# Designing a minibinder for a Bacillus adhesin

The target is an adhesin from Bacillus, possibly a single domain of it.

Target sequence: MTAKTKSGEINIQDHDSKYNLEASSTEGDIDITLSEKPQDAVITGQSAAGDVTIFNEENNNVTIGNGSKKISGKTAAGDVTIETR

Starting binder sequence: SLSEAEKAALMEKLQKEAVAEFEAKAKAKKVTNVKVEVRKDKNGNPVLKVTITNQKGIKSILIVDVIVGDKIIVLIVLKFNDGSEITVLKVHH

Structure prediction before any mutation:
């Protein structure tokens, strides 16, 4: 699944981490909530001017298992948050 | 010849109209896992927020809201894995 905005905010809830996710914006915040912690994914966040938080830590790249799935959030001015519920 | 305040008001009007049409089309197709709404960002500016409550059946969503000179464009495109889509376009010339 892909989601793209220019200035809009992207809120992805309950994403099944067995599927790829690519979310991007220019100015908007990106919030991604996974239904559970992935077993086999690369999780990436990128922001030029904002904060990136993955699993409650300030990092921008987490590899779990073989990294066969990609879960990513990218913005320029907004914040990227990727968490589990 | 539109002022910045007039452009901002027209953008918000088009955003609201686009959201209303998107929600009507989504309801007609029984799409329940994608919501688009007008929200205020941290600076108080109106932005479109997309909420996807699960990925089931969704291929992609694109939202573009731009001002080019006096022209204002709001576009929402939701594509499904089965090849169907919802498209909403609002333009002020």

Every structure described here, and every gain, loss or lack of change in binding, comes from computation rather than measurement.

## Trial 1: isoleucine 61 to tryptophan

What happens when the binder's third strand takes a much larger side chain?

Prediction: Computed binding goes down sharply. The binder's Ile61 forms backbone hydrogen bonds with the target's Thr2 and Lys4 and rests against Ala3. With tryptophan, no reliable bound arrangement emerges. The bulky rings probably cannot fit where the strands pair, so the starting design remains the parent sequence, the one that receives the next edit.

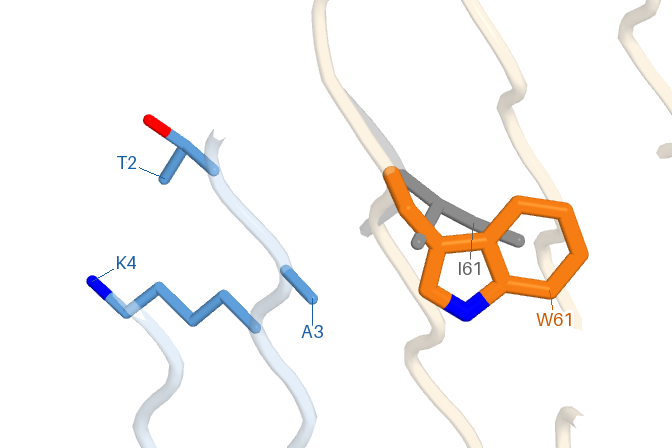
Isoleucine 61 to tryptophan, with the old side chain in gray, the new one in orange, and the target's Thr2, Ala3 and Lys4 in blue. In every panel, a dashed line is a polar contact in that particular model; the text goes by what most predictions agree on, which may be fewer bonds.

## Trial 2: glutamine 55 to aspartate

How does a shorter, acidic residue fare in the loop between the binder's second and third strands?

Prediction: The edit is predicted to strengthen binding. Gln55 lies against the target's Met1 and His15. Asp55 keeps both contacts and adds a hydrogen bond to His15, although the binder's Ile52 loses touch with the target's Ile12. A carboxylate is a good partner for histidine, which plausibly explains the gain. Asp55 joins the parent sequence.

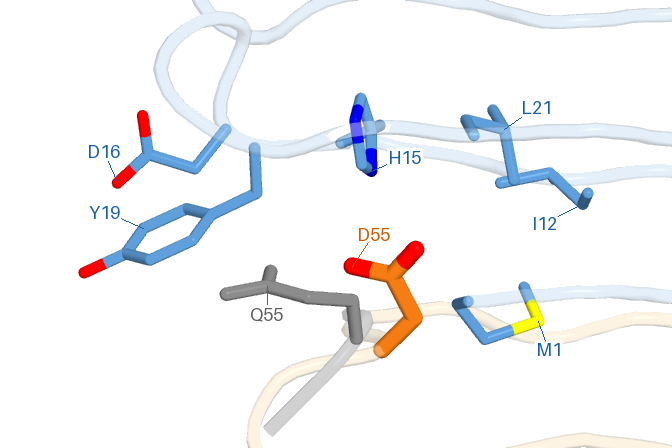
Glutamine 55 to aspartate, with the target's Met1, Ile12, His15, Asp16, Tyr19 and Leu21.

## Trial 3: isoleucine 58 to leucine

Does it matter where a side chain branches, further along the same loop?

Prediction: Computed binding goes down. Both residues touch the target's Met1. Nearby, the binder's Ile52 trades the target's Met1 for Ile12, and the binder's Thr51 reaches the target's Gln13. Leucine's shape may disturb the fit around Met1, but the contacts offer no clear explanation. Ile58 stays.

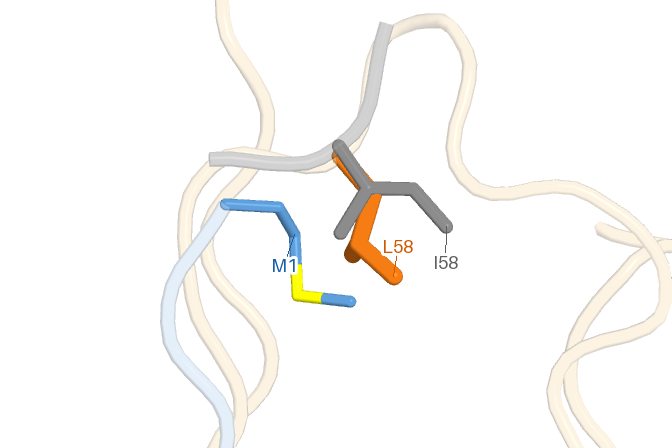
Isoleucine 58 to leucine, beside the target's Met1.

## Trial 4: valine 47 to asparagine

What does a polar side chain do on the binder's second strand?

Prediction: Computed binding holds about level. Val47 touches the target's Ser7, while Asn47 also hydrogen-bonds to that residue's backbone and reaches Gly8. The binder's Lys49 gains a salt bridge with the target's Glu9, and Ile52 regains the target's Ile12, but the binder's Leu48 loses its backbone hydrogen bond to Glu9. Gains and losses may cancel, and the edit is not kept.

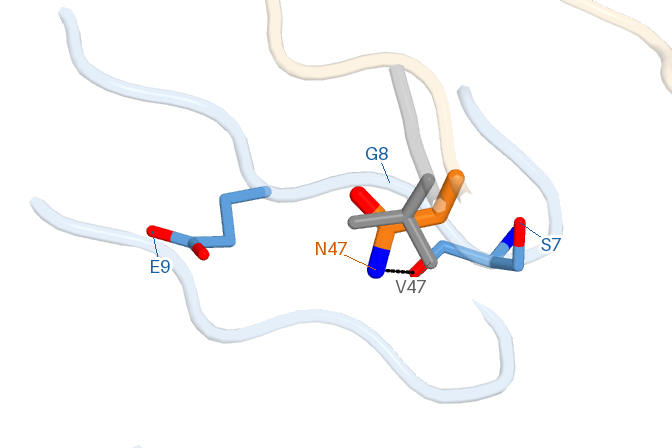
Valine 47 to asparagine, with the target's Ser7, Gly8 and Glu9.

## Trial 5: threonine 51 to leucine

How does that strand respond to a larger, more hydrophobic residue?

Prediction: Leucine is predicted to weaken binding. Thr51 sits against the target's Asn11. Leu51 touches both Asn11 and Gln13, and the binder's Ile52 again meets the target's Ile12, so more contact need not help. Threonine, which favors strands and carries a hydroxyl, may better suit these polar neighbors. It stays.

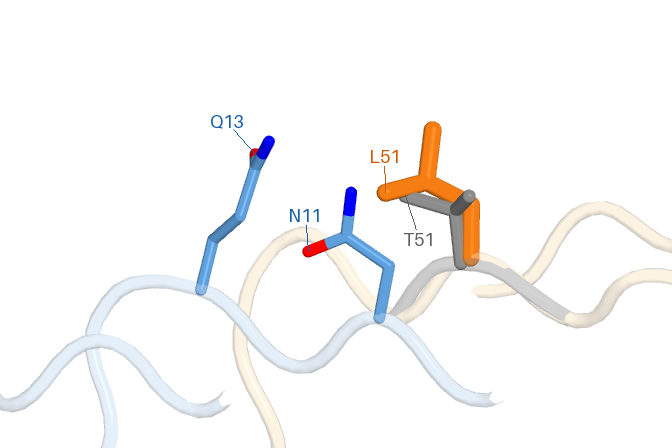
Threonine 51 to leucine, with the target's Asn11 and Gln13.

## Trial 6: isoleucine 58 to lysine

What follows when this hydrophobic loop residue becomes positively charged?

Prediction: Little change in binding is expected. Lys58 gives up isoleucine's contact with the target's Met1 and finds no lasting replacement. The binder's Asp55 lets go of the target's His15, and its Asp65 loses a hydrogen bond to the target's Ser7. Meanwhile, the binder's Val47, Lys49 and Thr51 gain contacts with the target's Glu9, Asn11 and Gln13, respectively, perhaps compensating. Position 58 apparently need not be hydrophobic, but the parent sequence keeps isoleucine.

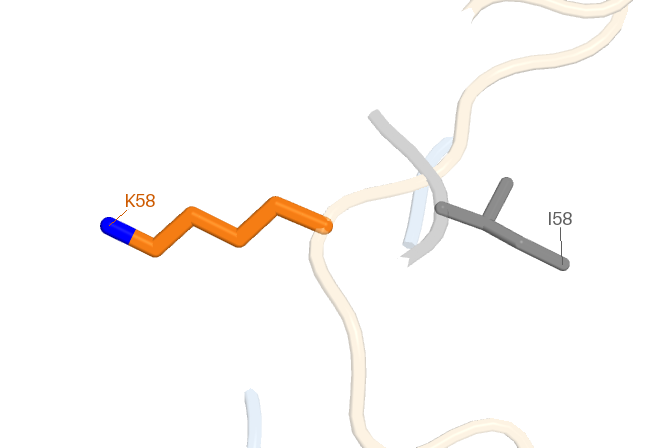
Isoleucine 58 to lysine, with the old binder laid onto the new pose and no target residue near enough to draw.

## Trial 7: aspartate 55 to histidine

What is the effect of exchanging the loop's carboxylate for a ring?

Prediction: Computed binding goes down. His55 still touches the target's Met1 and His15 and also reaches Tyr19, but the hydrogen bond to His15 disappears. The second strand makes the same extra contacts as in the previous trial, without making up the loss. Glutamine and histidine both lack this bond and both fare worse than aspartate, suggesting that a short hydrogen-bond acceptor suits the site. Asp55 remains.

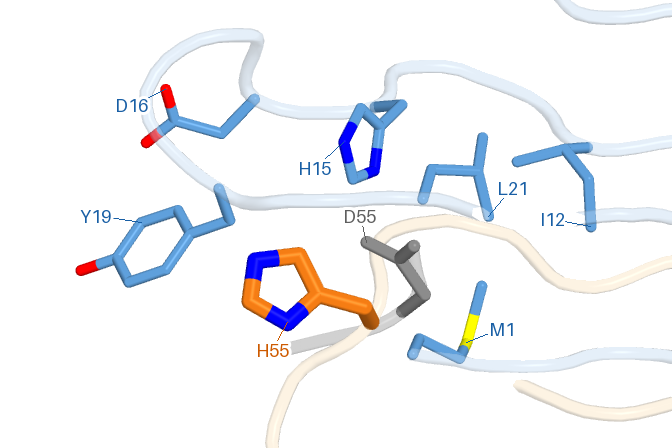
Aspartate 55 to histidine, with the target's Met1, Ile12, His15, Asp16, Tyr19 and Leu21.

## Trial 8: leucine 48 to asparagine

What happens when this second-strand residue turns polar at a similar size?

Prediction: Modelled binding is essentially unchanged. Leu48 engages the target through a backbone hydrogen bond with Glu9, and Asn48 does the same. Neither side chain contacts the target, which probably explains the tolerance. The edit is dropped.

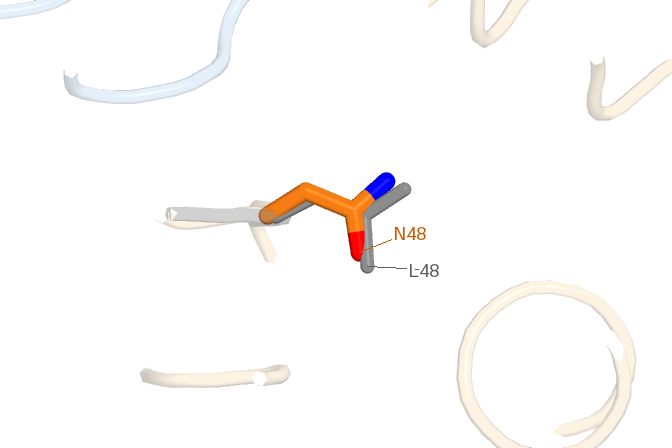
Leucine 48 to asparagine, with no target residue within drawing range.

## Trial 9: asparagine 54 to arginine

How does a long, basic residue behave just past the end of the binder's second strand?

Prediction: Computed binding goes up. Asn54 only grazes the target's Gln13, whereas Arg54 forms a backbone hydrogen bond with it. The binder's neighboring Thr53 also gains a hydrogen bond and close contact with Gln13. Because arginine's new bond uses its backbone, the benefit may come from settling the loop and extending the strand pairing. Arg54 joins Asp55 in the parent sequence.

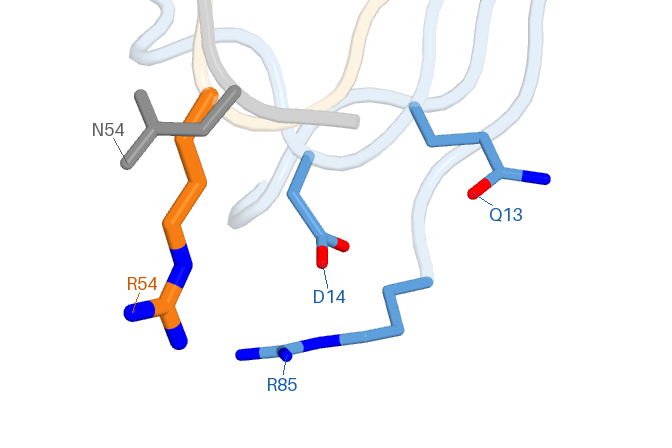
Asparagine 54 to arginine, with the target's Gln13, Asp14 and Arg85.

## Trial 10: arginine 39 to lysine

Does the choice of basic residue matter on the binder's first strand?

Prediction: The swap has no appreciable computed effect on binding. Neither residue keeps a persistent contact with the target, and the positive charge is preserved, so the interface presumably has little to respond to. Arg39 stays.

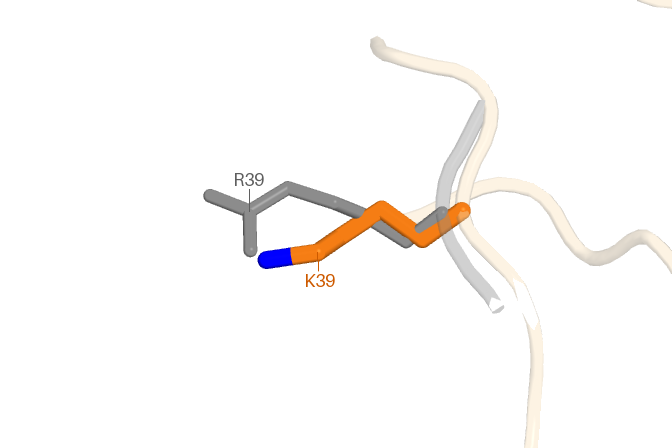
Arginine 39 to lysine, with no target residue close enough to show.

## Trial 11: leucine 48 to arginine

What does a long, charged side chain do at this second-strand position?

Prediction: This edit is predicted to weaken binding. The backbone hydrogen bond to the target's Glu9 survives, but the binder's third strand loses hydrogen bonds: Ile63's backbone bond to the target's Lys6, and Asp65's bond to the target's Ser7. Since asparagine is tolerated, polarity alone is an unlikely cause. Arginine's length or charge may unsettle the neighboring strand. Leu48 is retained.

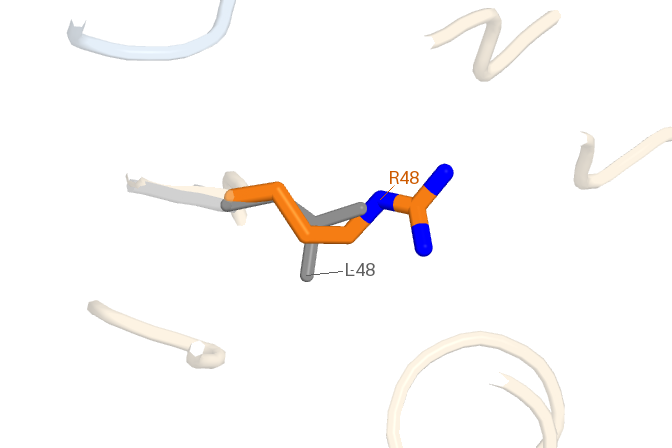
Leucine 48 to arginine, with no target residue near enough to appear.

## Trial 12: leucine 62 to glutamate

How does the binder's third strand take an acidic side chain?

Prediction: Computed binding stays about the same. Leu62 and Glu62 each lie against the target's Lys4. Opposite charges might seem a natural match, but no salt bridge appears, and the two side chains seem to serve equally well. The parent sequence keeps leucine.

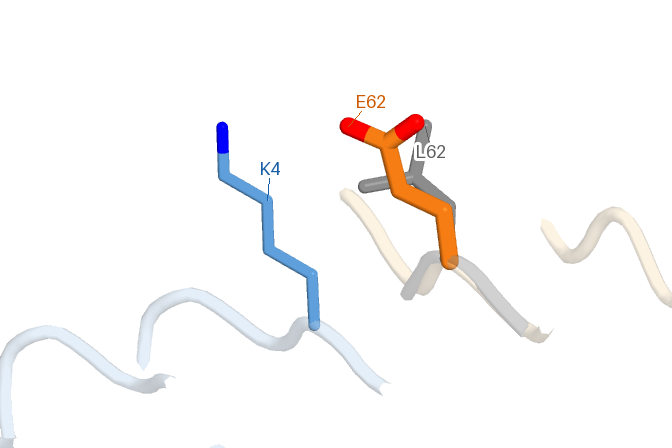
Leucine 62 to glutamate, beside the target's Lys4.

## Trial 13: aspartate 41 to isoleucine

What comes of replacing a first-strand negative charge with a hydrophobic group?

Prediction: No real shift in binding is predicted. Asp41 has no regular partner on the target, and Ile41 merely brushes the target's Glu9. The binder's Arg39 now meets Glu9 in a salt bridge, but such pairs often gain little when they must compete with water. The edit is not carried forward.

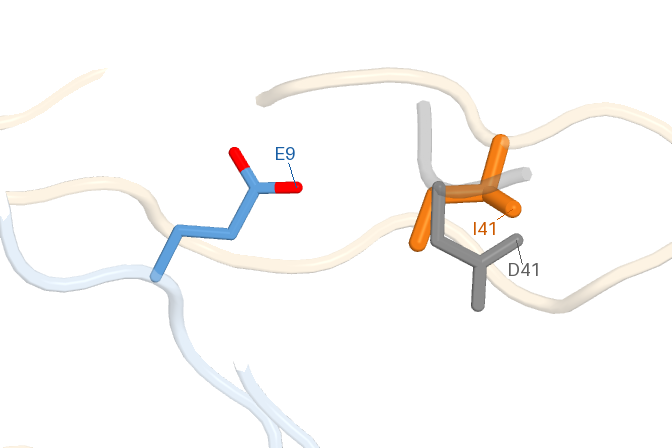
Aspartate 41 to isoleucine, near the target's Glu9.

## Trial 14: lysine 40 to histidine

What if the adjacent first-strand residue becomes a mostly neutral ring?

Prediction: Expected binding hardly moves. Neither Lys40 nor His40 stays in contact with the target, so the position probably contributes little to recognition. Lysine remains.

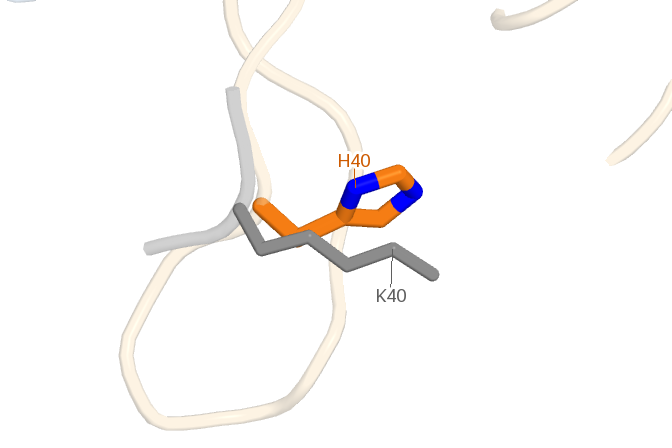
Lysine 40 to histidine, with no target residue close enough to draw.

## Trial 15: lysine 59 to glutamate

What does reversing a charge at the start of the binder's third strand do?

Prediction: The reversal leaves computed binding much as it was. Both residues form a backbone hydrogen bond with the target's Thr2, an interaction that needs no particular charge. Lys59 stays.

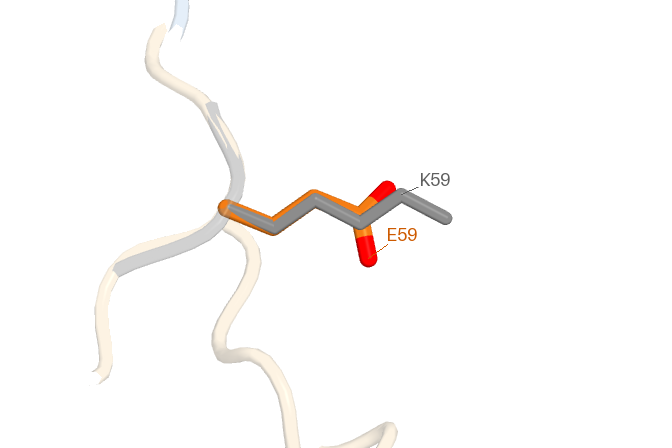
Lysine 59 to glutamate, with no target residue in drawing range.

## Trial 16: lysine 56 to glutamine

How does the binder's loop respond to losing a positive charge?

Prediction: Binding is predicted to remain similar. Lys56 only skims the target's Tyr19, while Gln56 settles against it. This contact at the edge of the interface seems to add little, and the edit is not kept.

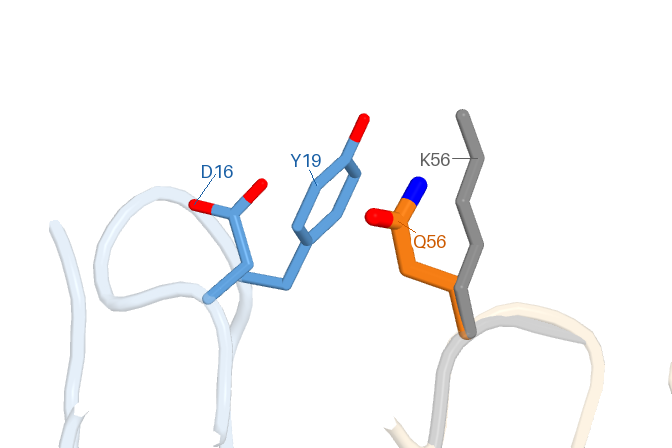
Lysine 56 to glutamine, with the target's Asp16 and Tyr19.

## The final design and what the target favors

The best design overall carries glutamine 55 to aspartate and asparagine 54 to arginine. It is predicted to bind far more strongly than the starting design, with a confidently modelled interface.

Final binder sequence: SLSEAEKAALMEKLQKEAVAEFEAKAKAKKVTNVKVEVRKDKNGNPVLKVTITRDKGIKSILIVDVIVGDKIIVLIVLKFNDGSEITVLKVHH

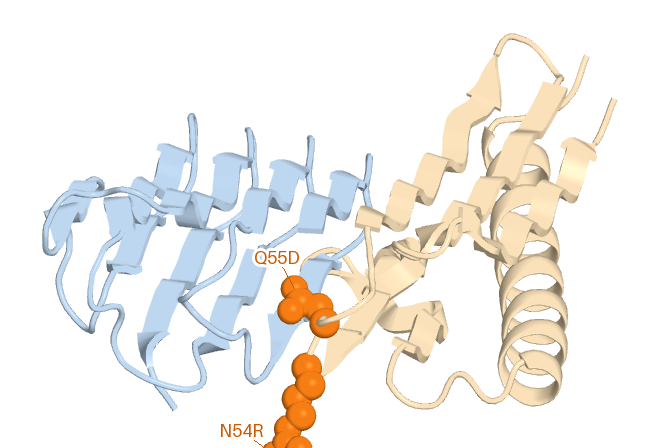
The whole final complex, with the target in pale blue, the binder in pale orange, and the side chains that differ from the start as orange spheres.

The predictions favor a binder that pairs backbone to backbone with the target's first two strands. Binder residues 48, 50, 52 and 54 bond to the target's Glu9, Asn11 and Gln13, while 59, 61 and 63 bond to Thr2, Lys4 and Lys6. The binder's branched hydrophobic Val50, Ile52, Ile61 and Ile63 cover the target's Ile10, Met1 and Ile12, Ala3, and Thr5, respectively, though of these binder positions only 61 is tested.

Among the residues tried, the predictions prefer aspartate at binder position 55, facing the target's His15, and arginine at 54, which brings backbone bonding to the target's Gln13. They also favor threonine at 51, beside the target's polar Asn11 and Gln13. Positions 39, 40, 41, 47, 56, 59 and 62 tolerate their edits without benefit, as do 48 with asparagine and 58 with lysine.

The predictions argue most strongly against tryptophan's bulk at 61, and also against arginine at 48, leucine at 51 or 58, and histidine at 55.